# Editing a nanobody against a VapC family toxin

The surface covered by this nanobody was made mostly of helices, bordered by loops, and mixed hydrophobic side chains with charged and polar ones. It belonged to a VapC family toxin of a type II toxin-antitoxin system from an unclassified Spirochaetota bacterium.

Target sequence: MKALDTNIIIRFLVNDDRKQGEAVKTLFIKAERRGESFFISNTVLLETIYVLDSVYEYDRQEILNALELMSMMKILVFENPVVVHDLIRSGRKSTVELEDLLVGLIAREHGCETTITFDKKAAASKLFEMLR

Starting nanobody sequence: QVQLQESGGGLVQAGGSLRLSCAASGSIFDGDIMGWYRQAPGKLRELVAAILDEVFIVYADSVKGRFTISRDNAKNTVYLQMNSLKAEDTAVYYCNARLGKNSQRRFYWGQGTQVTVSS

All structures and binding changes described here were computed by a structure prediction model, and none was measured. Each step edited the parent, meaning the best design up to that point. Residues are numbered sequentially along each chain, without an antibody numbering scheme, and CDR1, CDR2 and CDR3 are the nanobody's variable loops.

1. Carrying p.Glu54Gly in CDR2, the binder was predicted to attach to the target about as firmly as the parent. The edit removed a negative charge and gave the backbone more freedom. Neither the starting design nor the variant could be placed reliably on the target, so there were no contacts to interpret. The parent was kept.

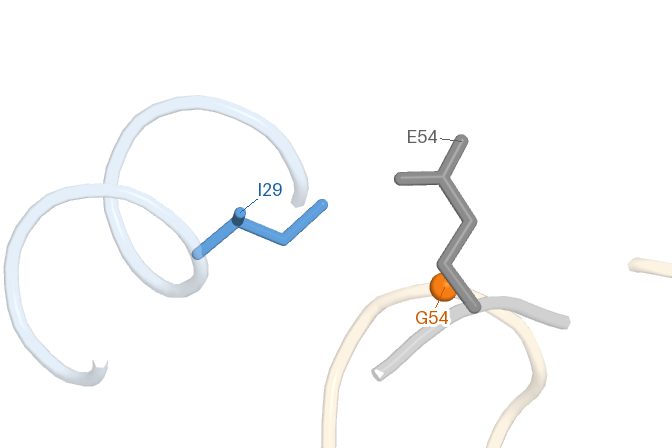
Close-up of p.Glu54Gly with target Ile29, showing the old side chain in gray, the new one in orange and the target in blue. Here and below, any dashes link polar atoms that lie close in one sampled model; the description keeps to bonds found in a majority of the models.

2. The edit p.Arg98Lys in CDR3 was predicted to disfavor binding. Lysine kept the positive charge but offered fewer hydrogen-bond donors than arginine. With the binder's placement uncertain in both cases, the decline could not be traced to any contact, and the edit was dropped.

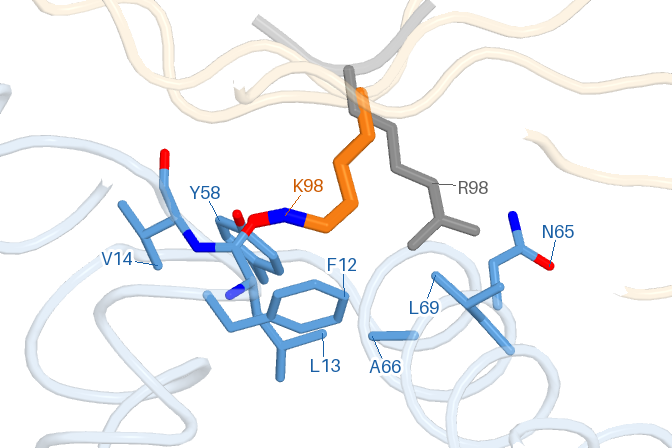
Close-up of p.Arg98Lys with target residues including Leu13, Asn65 and Leu69.

3. After p.Leu99Ile in CDR3, the binder was expected to hold the target about as tightly as the parent did. The swap preserved size and hydrophobicity while moving the side chain's branch closer to the backbone. The model still found no dependable binding position, and Leu99 stayed.

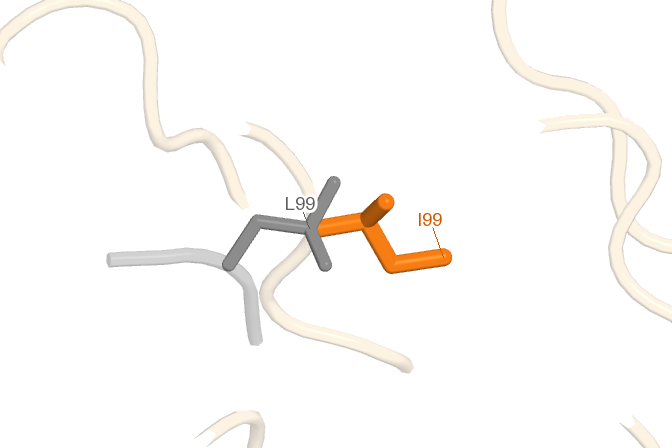
Close-up of p.Leu99Ile, with no target residue near enough to be drawn.

4. For the binder carrying p.Asp30Ser in CDR1, the computed association was on par with the parent's. A small, neutral hydroxyl side chain replaced an acidic one, but the arrangement of the complex remained unresolved. The starting design was still the parent.

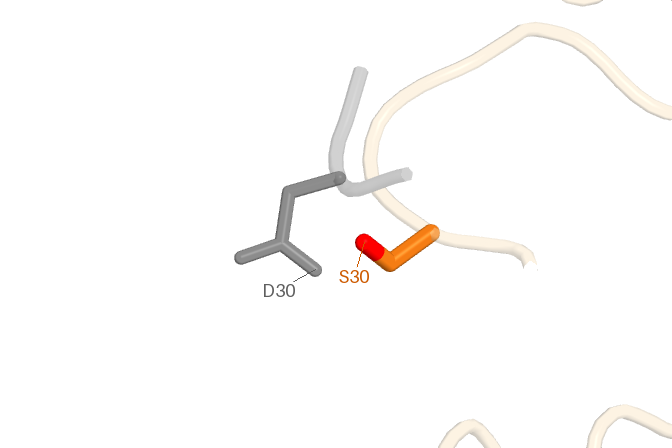
Close-up of p.Asp30Ser, with no target residue within drawing range.

5. With p.Arg98Asn in CDR3, the binder was predicted to attach more firmly. The model now placed it with confidence, and Asn98 grazed target Leu13. So light a contact hardly explained the gain. Since lysine had also done poorly here, a long, positively charged side chain may have been hard to accommodate beside this hydrophobic residue. The variant became the parent.

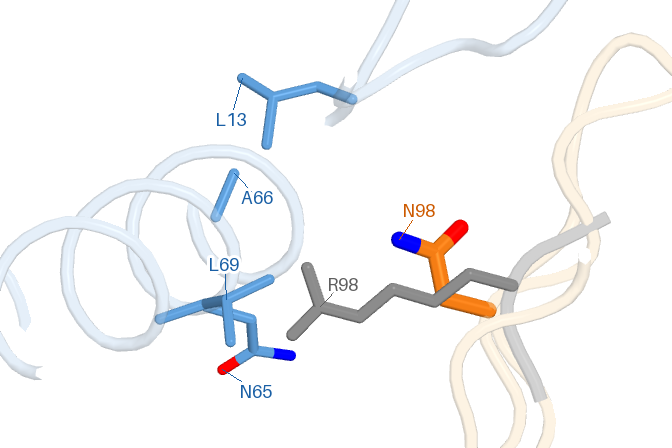
Close-up of p.Arg98Asn with target Leu13, Asn65, Ala66 and Leu69.

6. In CDR2, p.Leu52Tyr had a roughly neutral influence on predicted binding. Leu52 had rested against target Lys25, whereas the larger tyrosine reached both Lys25 and Phe12. Binder Asp53 also came to lie against Lys25 and formed a salt bridge, a pairing of opposite charges, with it. These additions brought no clear benefit, and the edit was not retained.

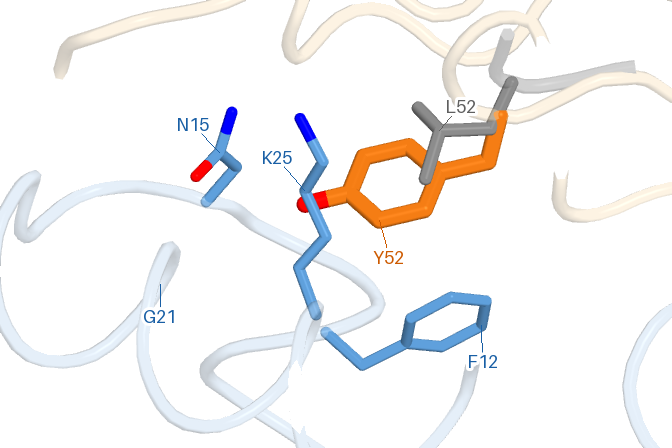
Close-up of p.Leu52Tyr with target Phe12, Asn15, Gly21 and Lys25.

7. Following p.Arg105Tyr in CDR3, the binder's modelled hold on the target was about as tight as the parent's. Arg105 had no consistent partner at this stage, and the tyrosine only brushed target Glu62. The ring apparently found little surface to cover, so the parent stood.

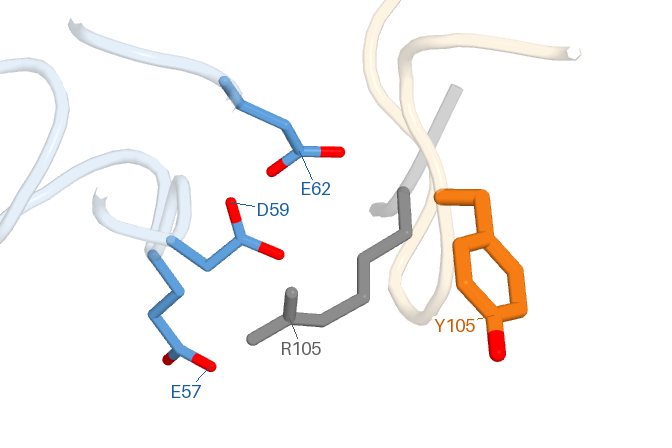
Close-up of p.Arg105Tyr with target Glu57, Asp59 and Glu62.

8. With p.Leu52Val in CDR2, the predicted association was favored over the parent's. Where leucine had leaned on target Lys25, the shorter valine sat against Phe12, a natural partner for a nonpolar side chain. Binder Asp53 gained a salt bridge to Lys25, and binder Asp30 a backbone hydrogen bond to target Asn15. The same salt bridge had appeared with tyrosine without a clear gain, which suggested that valine's compact fit also mattered. The edit was carried forward.

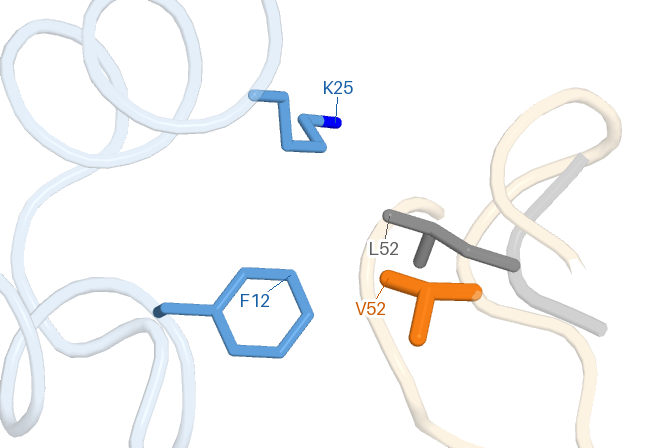
Close-up of p.Leu52Val with target Phe12 and Lys25.

9. Carrying p.Gly100Ile in CDR3, the binder was expected to attach more firmly. Glycine had made glancing contact with target Val14, and isoleucine extended this, still lightly, to Asn15 and Asp16. Meanwhile binder Asp30 lost its hydrogen bond to Asn15, and binder Asp53 came close to the similarly charged target Glu22. These mixed changes did not account for the improvement, although a side chain may have steadied the loop by restricting its backbone. This design became the parent.

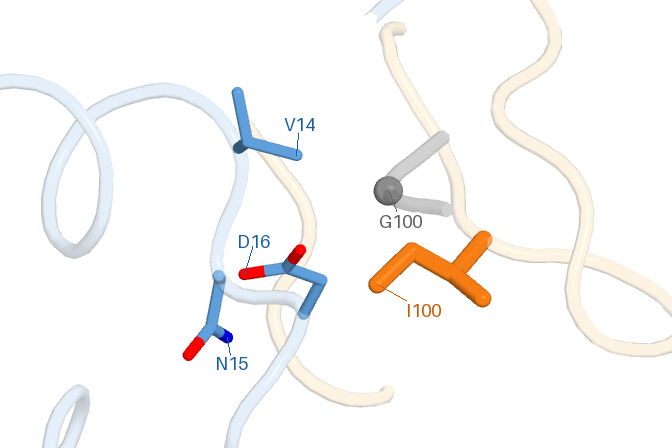
Close-up of p.Gly100Ile with target Val14, Asn15 and Asp16.

10. The edit p.Ile33Leu in CDR1 was predicted to disfavor binding strongly. Ile33 had been seated against target Leu69, but with leucine the model could no longer position the binder reliably. Because the two side chains are isomers, the result pointed to shape: this hydrophobic contact may have depended on branching next to the backbone. Ile33 was kept.

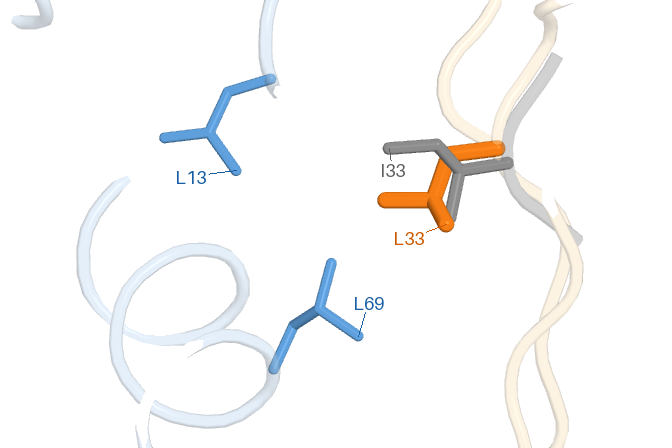
Close-up of p.Ile33Leu with target Leu13 and Leu69.

11. After p.Phe107Tyr in CDR3, the binder was predicted to hold on far more loosely than the parent. Phe107 had lain against target Tyr58 and Glu62. The tyrosine kept Glu62 but traded Tyr58 for Asn65, while binder Arg105 gained a hydrogen bond to Tyr58. The added hydroxyl plausibly displaced the ring from its aromatic partner, at a cost the new bond did not repay. The edit was discarded.

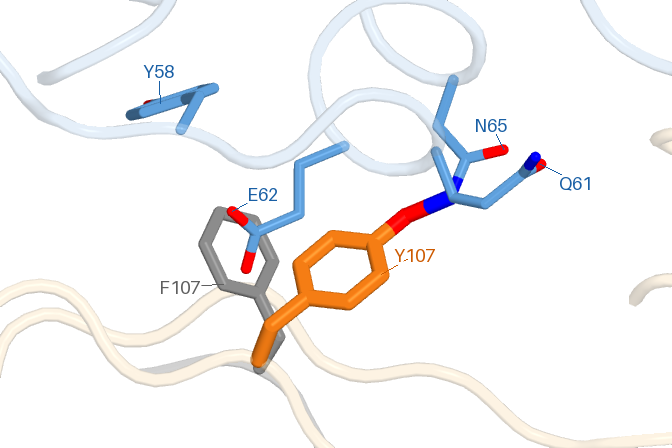
Close-up of p.Phe107Tyr with target Tyr58, Gln61, Glu62 and Asn65.

12. For the binder carrying p.Val52Phe in CDR2, the computed association was heavily disfavored relative to the parent's. Phenylalanine kept valine's contact with target Phe12 and added Leu69. However, binder Phe56 lost target Ile75 and binder Val58 lost target Met73. Even relief of the close approach between binder Asp53 and target Glu22 did not compensate. The bulky ring probably pushed neighboring residues off their hydrophobic patch, and Val52 remained.

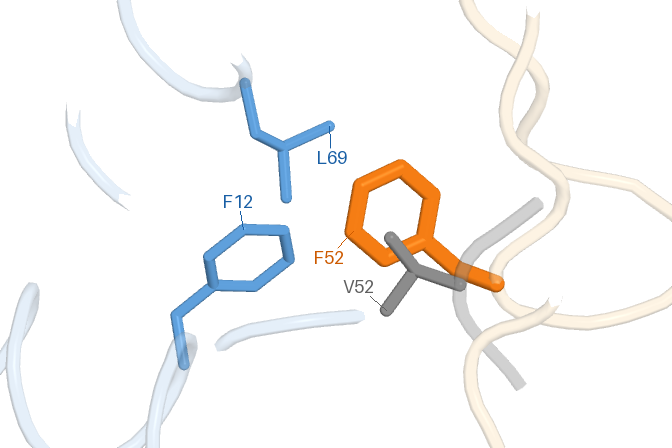
Close-up of p.Val52Phe with target Phe12 and Leu69.

13. With p.Asp30Glu + p.Val52Thr, in CDR1 and CDR2, the binder was predicted to attach much less firmly. In the parent, Asp30 had just reached target Arg18 and Val52 had rested on Phe12, while the variant had no trustworthy placement. Threonine resembles valine in shape but could have put a hydroxyl against a nonpolar ring, and glutamate lengthened the acidic side chain. Neither edit was tested alone, so the loss could not be assigned. Both were dropped.

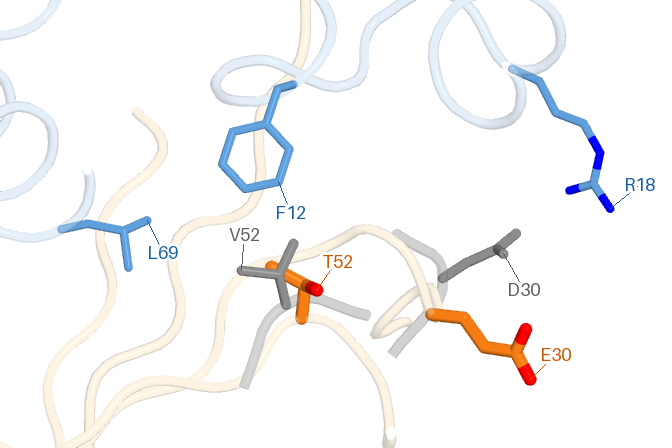
Close-up of p.Asp30Glu + p.Val52Thr with target Phe12, Arg18 and Leu69.

14. Within CDR3, p.Arg105Val was predicted to favor binding. By now Arg105 lay against target Val14 and Tyr58 and donated a hydrogen bond to the Val14 backbone. Valine retained only the Tyr58 contact, while Trp109 in the binder's framework gained a hydrogen bond to target Glu62. A compact nonpolar side chain may have let this region settle better than either arginine or the tyrosine tried on an earlier parent. The edit was carried forward.

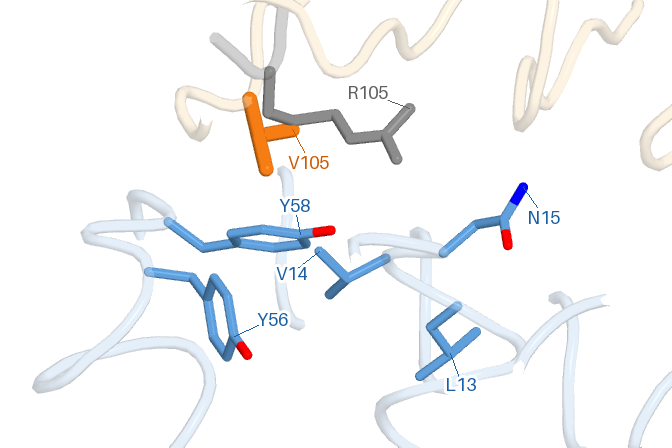
Close-up of p.Arg105Val with target residues including Val14, Tyr56 and Tyr58.

15. After p.Phe29Ser + p.Asp32Asn in CDR1, the binder was expected to hold on more tightly than the parent. Position 29 had no lasting target contact before or after. Asp32 had none either, but Asn32 formed hydrogen bonds to target Lys25 and the backbone of Phe12 and Leu13, and nestled against Asn15. Binder Val58 lost its contact with target Met73. Unlike aspartate, asparagine can donate hydrogen bonds to backbone carbonyls, which offered a plausible explanation, though no variant separated the edits. Both entered the new parent.

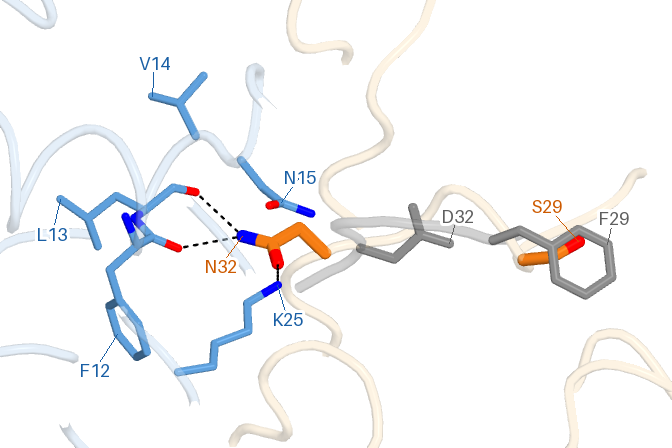
Close-up of p.Phe29Ser + p.Asp32Asn with target Phe12, Leu13, Val14, Asn15 and Lys25.

16. For the binder with p.Val58Lys in CDR2, the predicted association was far less favorable than the parent's. Val58 had covered target Leu69 and Met72, and with lysine the binder's position became uncertain. Burying a charge against these nonpolar side chains was probably too costly. The edit was rejected.

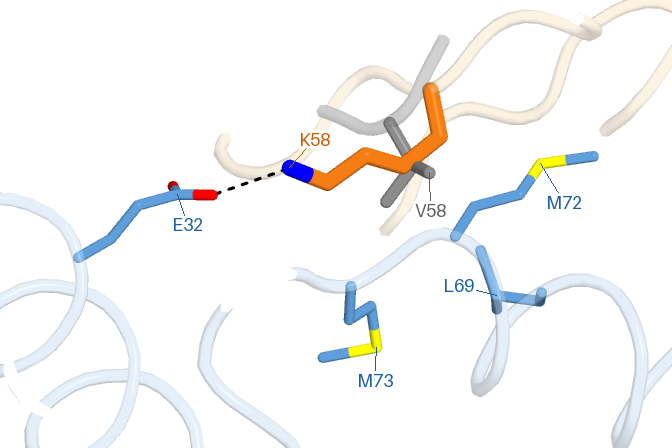
Close-up of p.Val58Lys with target Glu32, Leu69, Met72 and Met73.

17. Carrying p.Ile100Phe in CDR3, the binder was modelled as attaching about as firmly as the parent. Isoleucine had skimmed target Val14 and Asn15, whereas the ring pressed against both and against Asp16. Binder Val58 regained target Met73, but binder Val55 lost target Lys25. The changes may have offset each other, and Ile100 stayed.

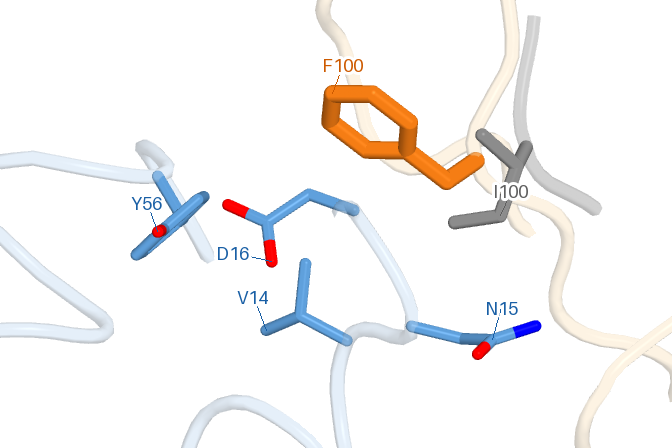
Close-up of p.Ile100Phe with target Val14, Asn15, Asp16 and Tyr56.

18. The edit p.Phe56Leu in CDR2 had little influence on predicted binding. Phe56 had spanned target Phe12, Phe28, Glu32, Met73 and Ile75. Leucine kept only Phe28, while binder Val58 picked up Met73. The contacts did not explain why so much could be given up, though this largely nonpolar site may have accepted either hydrophobic residue. The parent was retained.

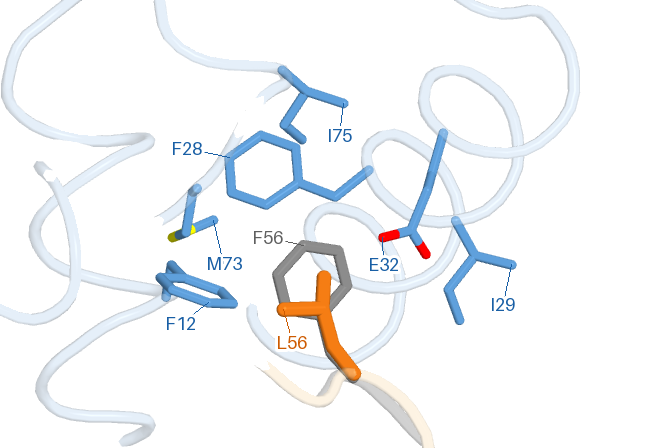
Close-up of p.Phe56Leu with target Phe12, Phe28, Ile29, Glu32, Met73 and Ile75.

The best design overall came from step 15 and carried p.Phe29Ser + p.Asp32Asn + p.Leu52Val + p.Arg98Asn + p.Gly100Ile + p.Arg105Val. It was predicted to bind far better than the starting nanobody, with a confidently modelled interface.

Final nanobody sequence: QVQLQESGGGLVQAGGSLRLSCAASGSISDGNIMGWYRQAPGKLRELVAAIVDEVFIVYADSVKGRFTISRDNAKNTVYLQMNSLKAEDTAVYYCNANLIKNSQVRFYWGQGTQVTVSS

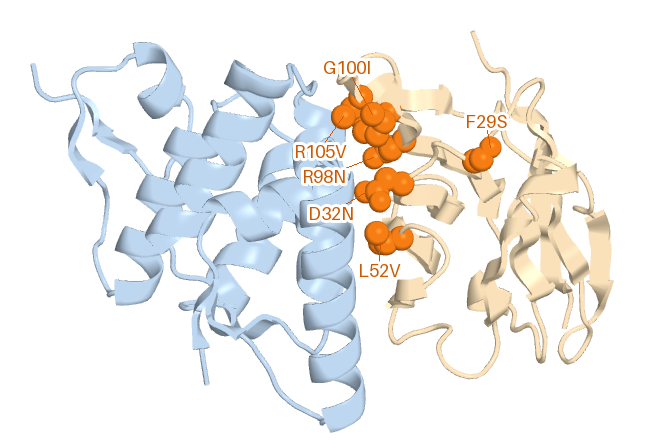
The whole final complex, with the target in pale blue, the binder in pale orange and side chains that differ from the start as orange spheres.

On this target, the predictions favored closely fitted hydrophobic side chains over Phe12, Leu13, Leu69 and Met72, supplied by binder Ile33, Val52 and Val58. Binder position 56 accepted phenylalanine or leucine beside target Phe28, and binder Val105 and Phe107 suited target Tyr58. In CDR3, short, neutral asparagine was preferred at 98, and isoleucine or phenylalanine served at 100, although neither Asn98 nor Ile100 was among the final design's main contacts.

Polar contacts surrounded this core. Binder Asn32, introduced together with Ser29, bonded to the target backbone at Phe12 and Leu13, binder Asp53 paired with target Lys25, and binder Trp109 bonded to target Glu62. Other framework residues widened the interface without being tested: Tyr37 met target Asn65, Leu44 met Arg92 and Lys93, Leu47 met Glu68, Leu69 and Met72, and Ala60 met Met72. Binder Lys64 remained near target Lys74, a possible source of repulsion.

The predictions argued against a long, positively charged side chain at binder position 58 or 98, a bulky residue at 52, leucine at 33 and an added hydroxyl at 107. Overall, they favored a precise fit on the hydrophobic patch over simply adding contacts.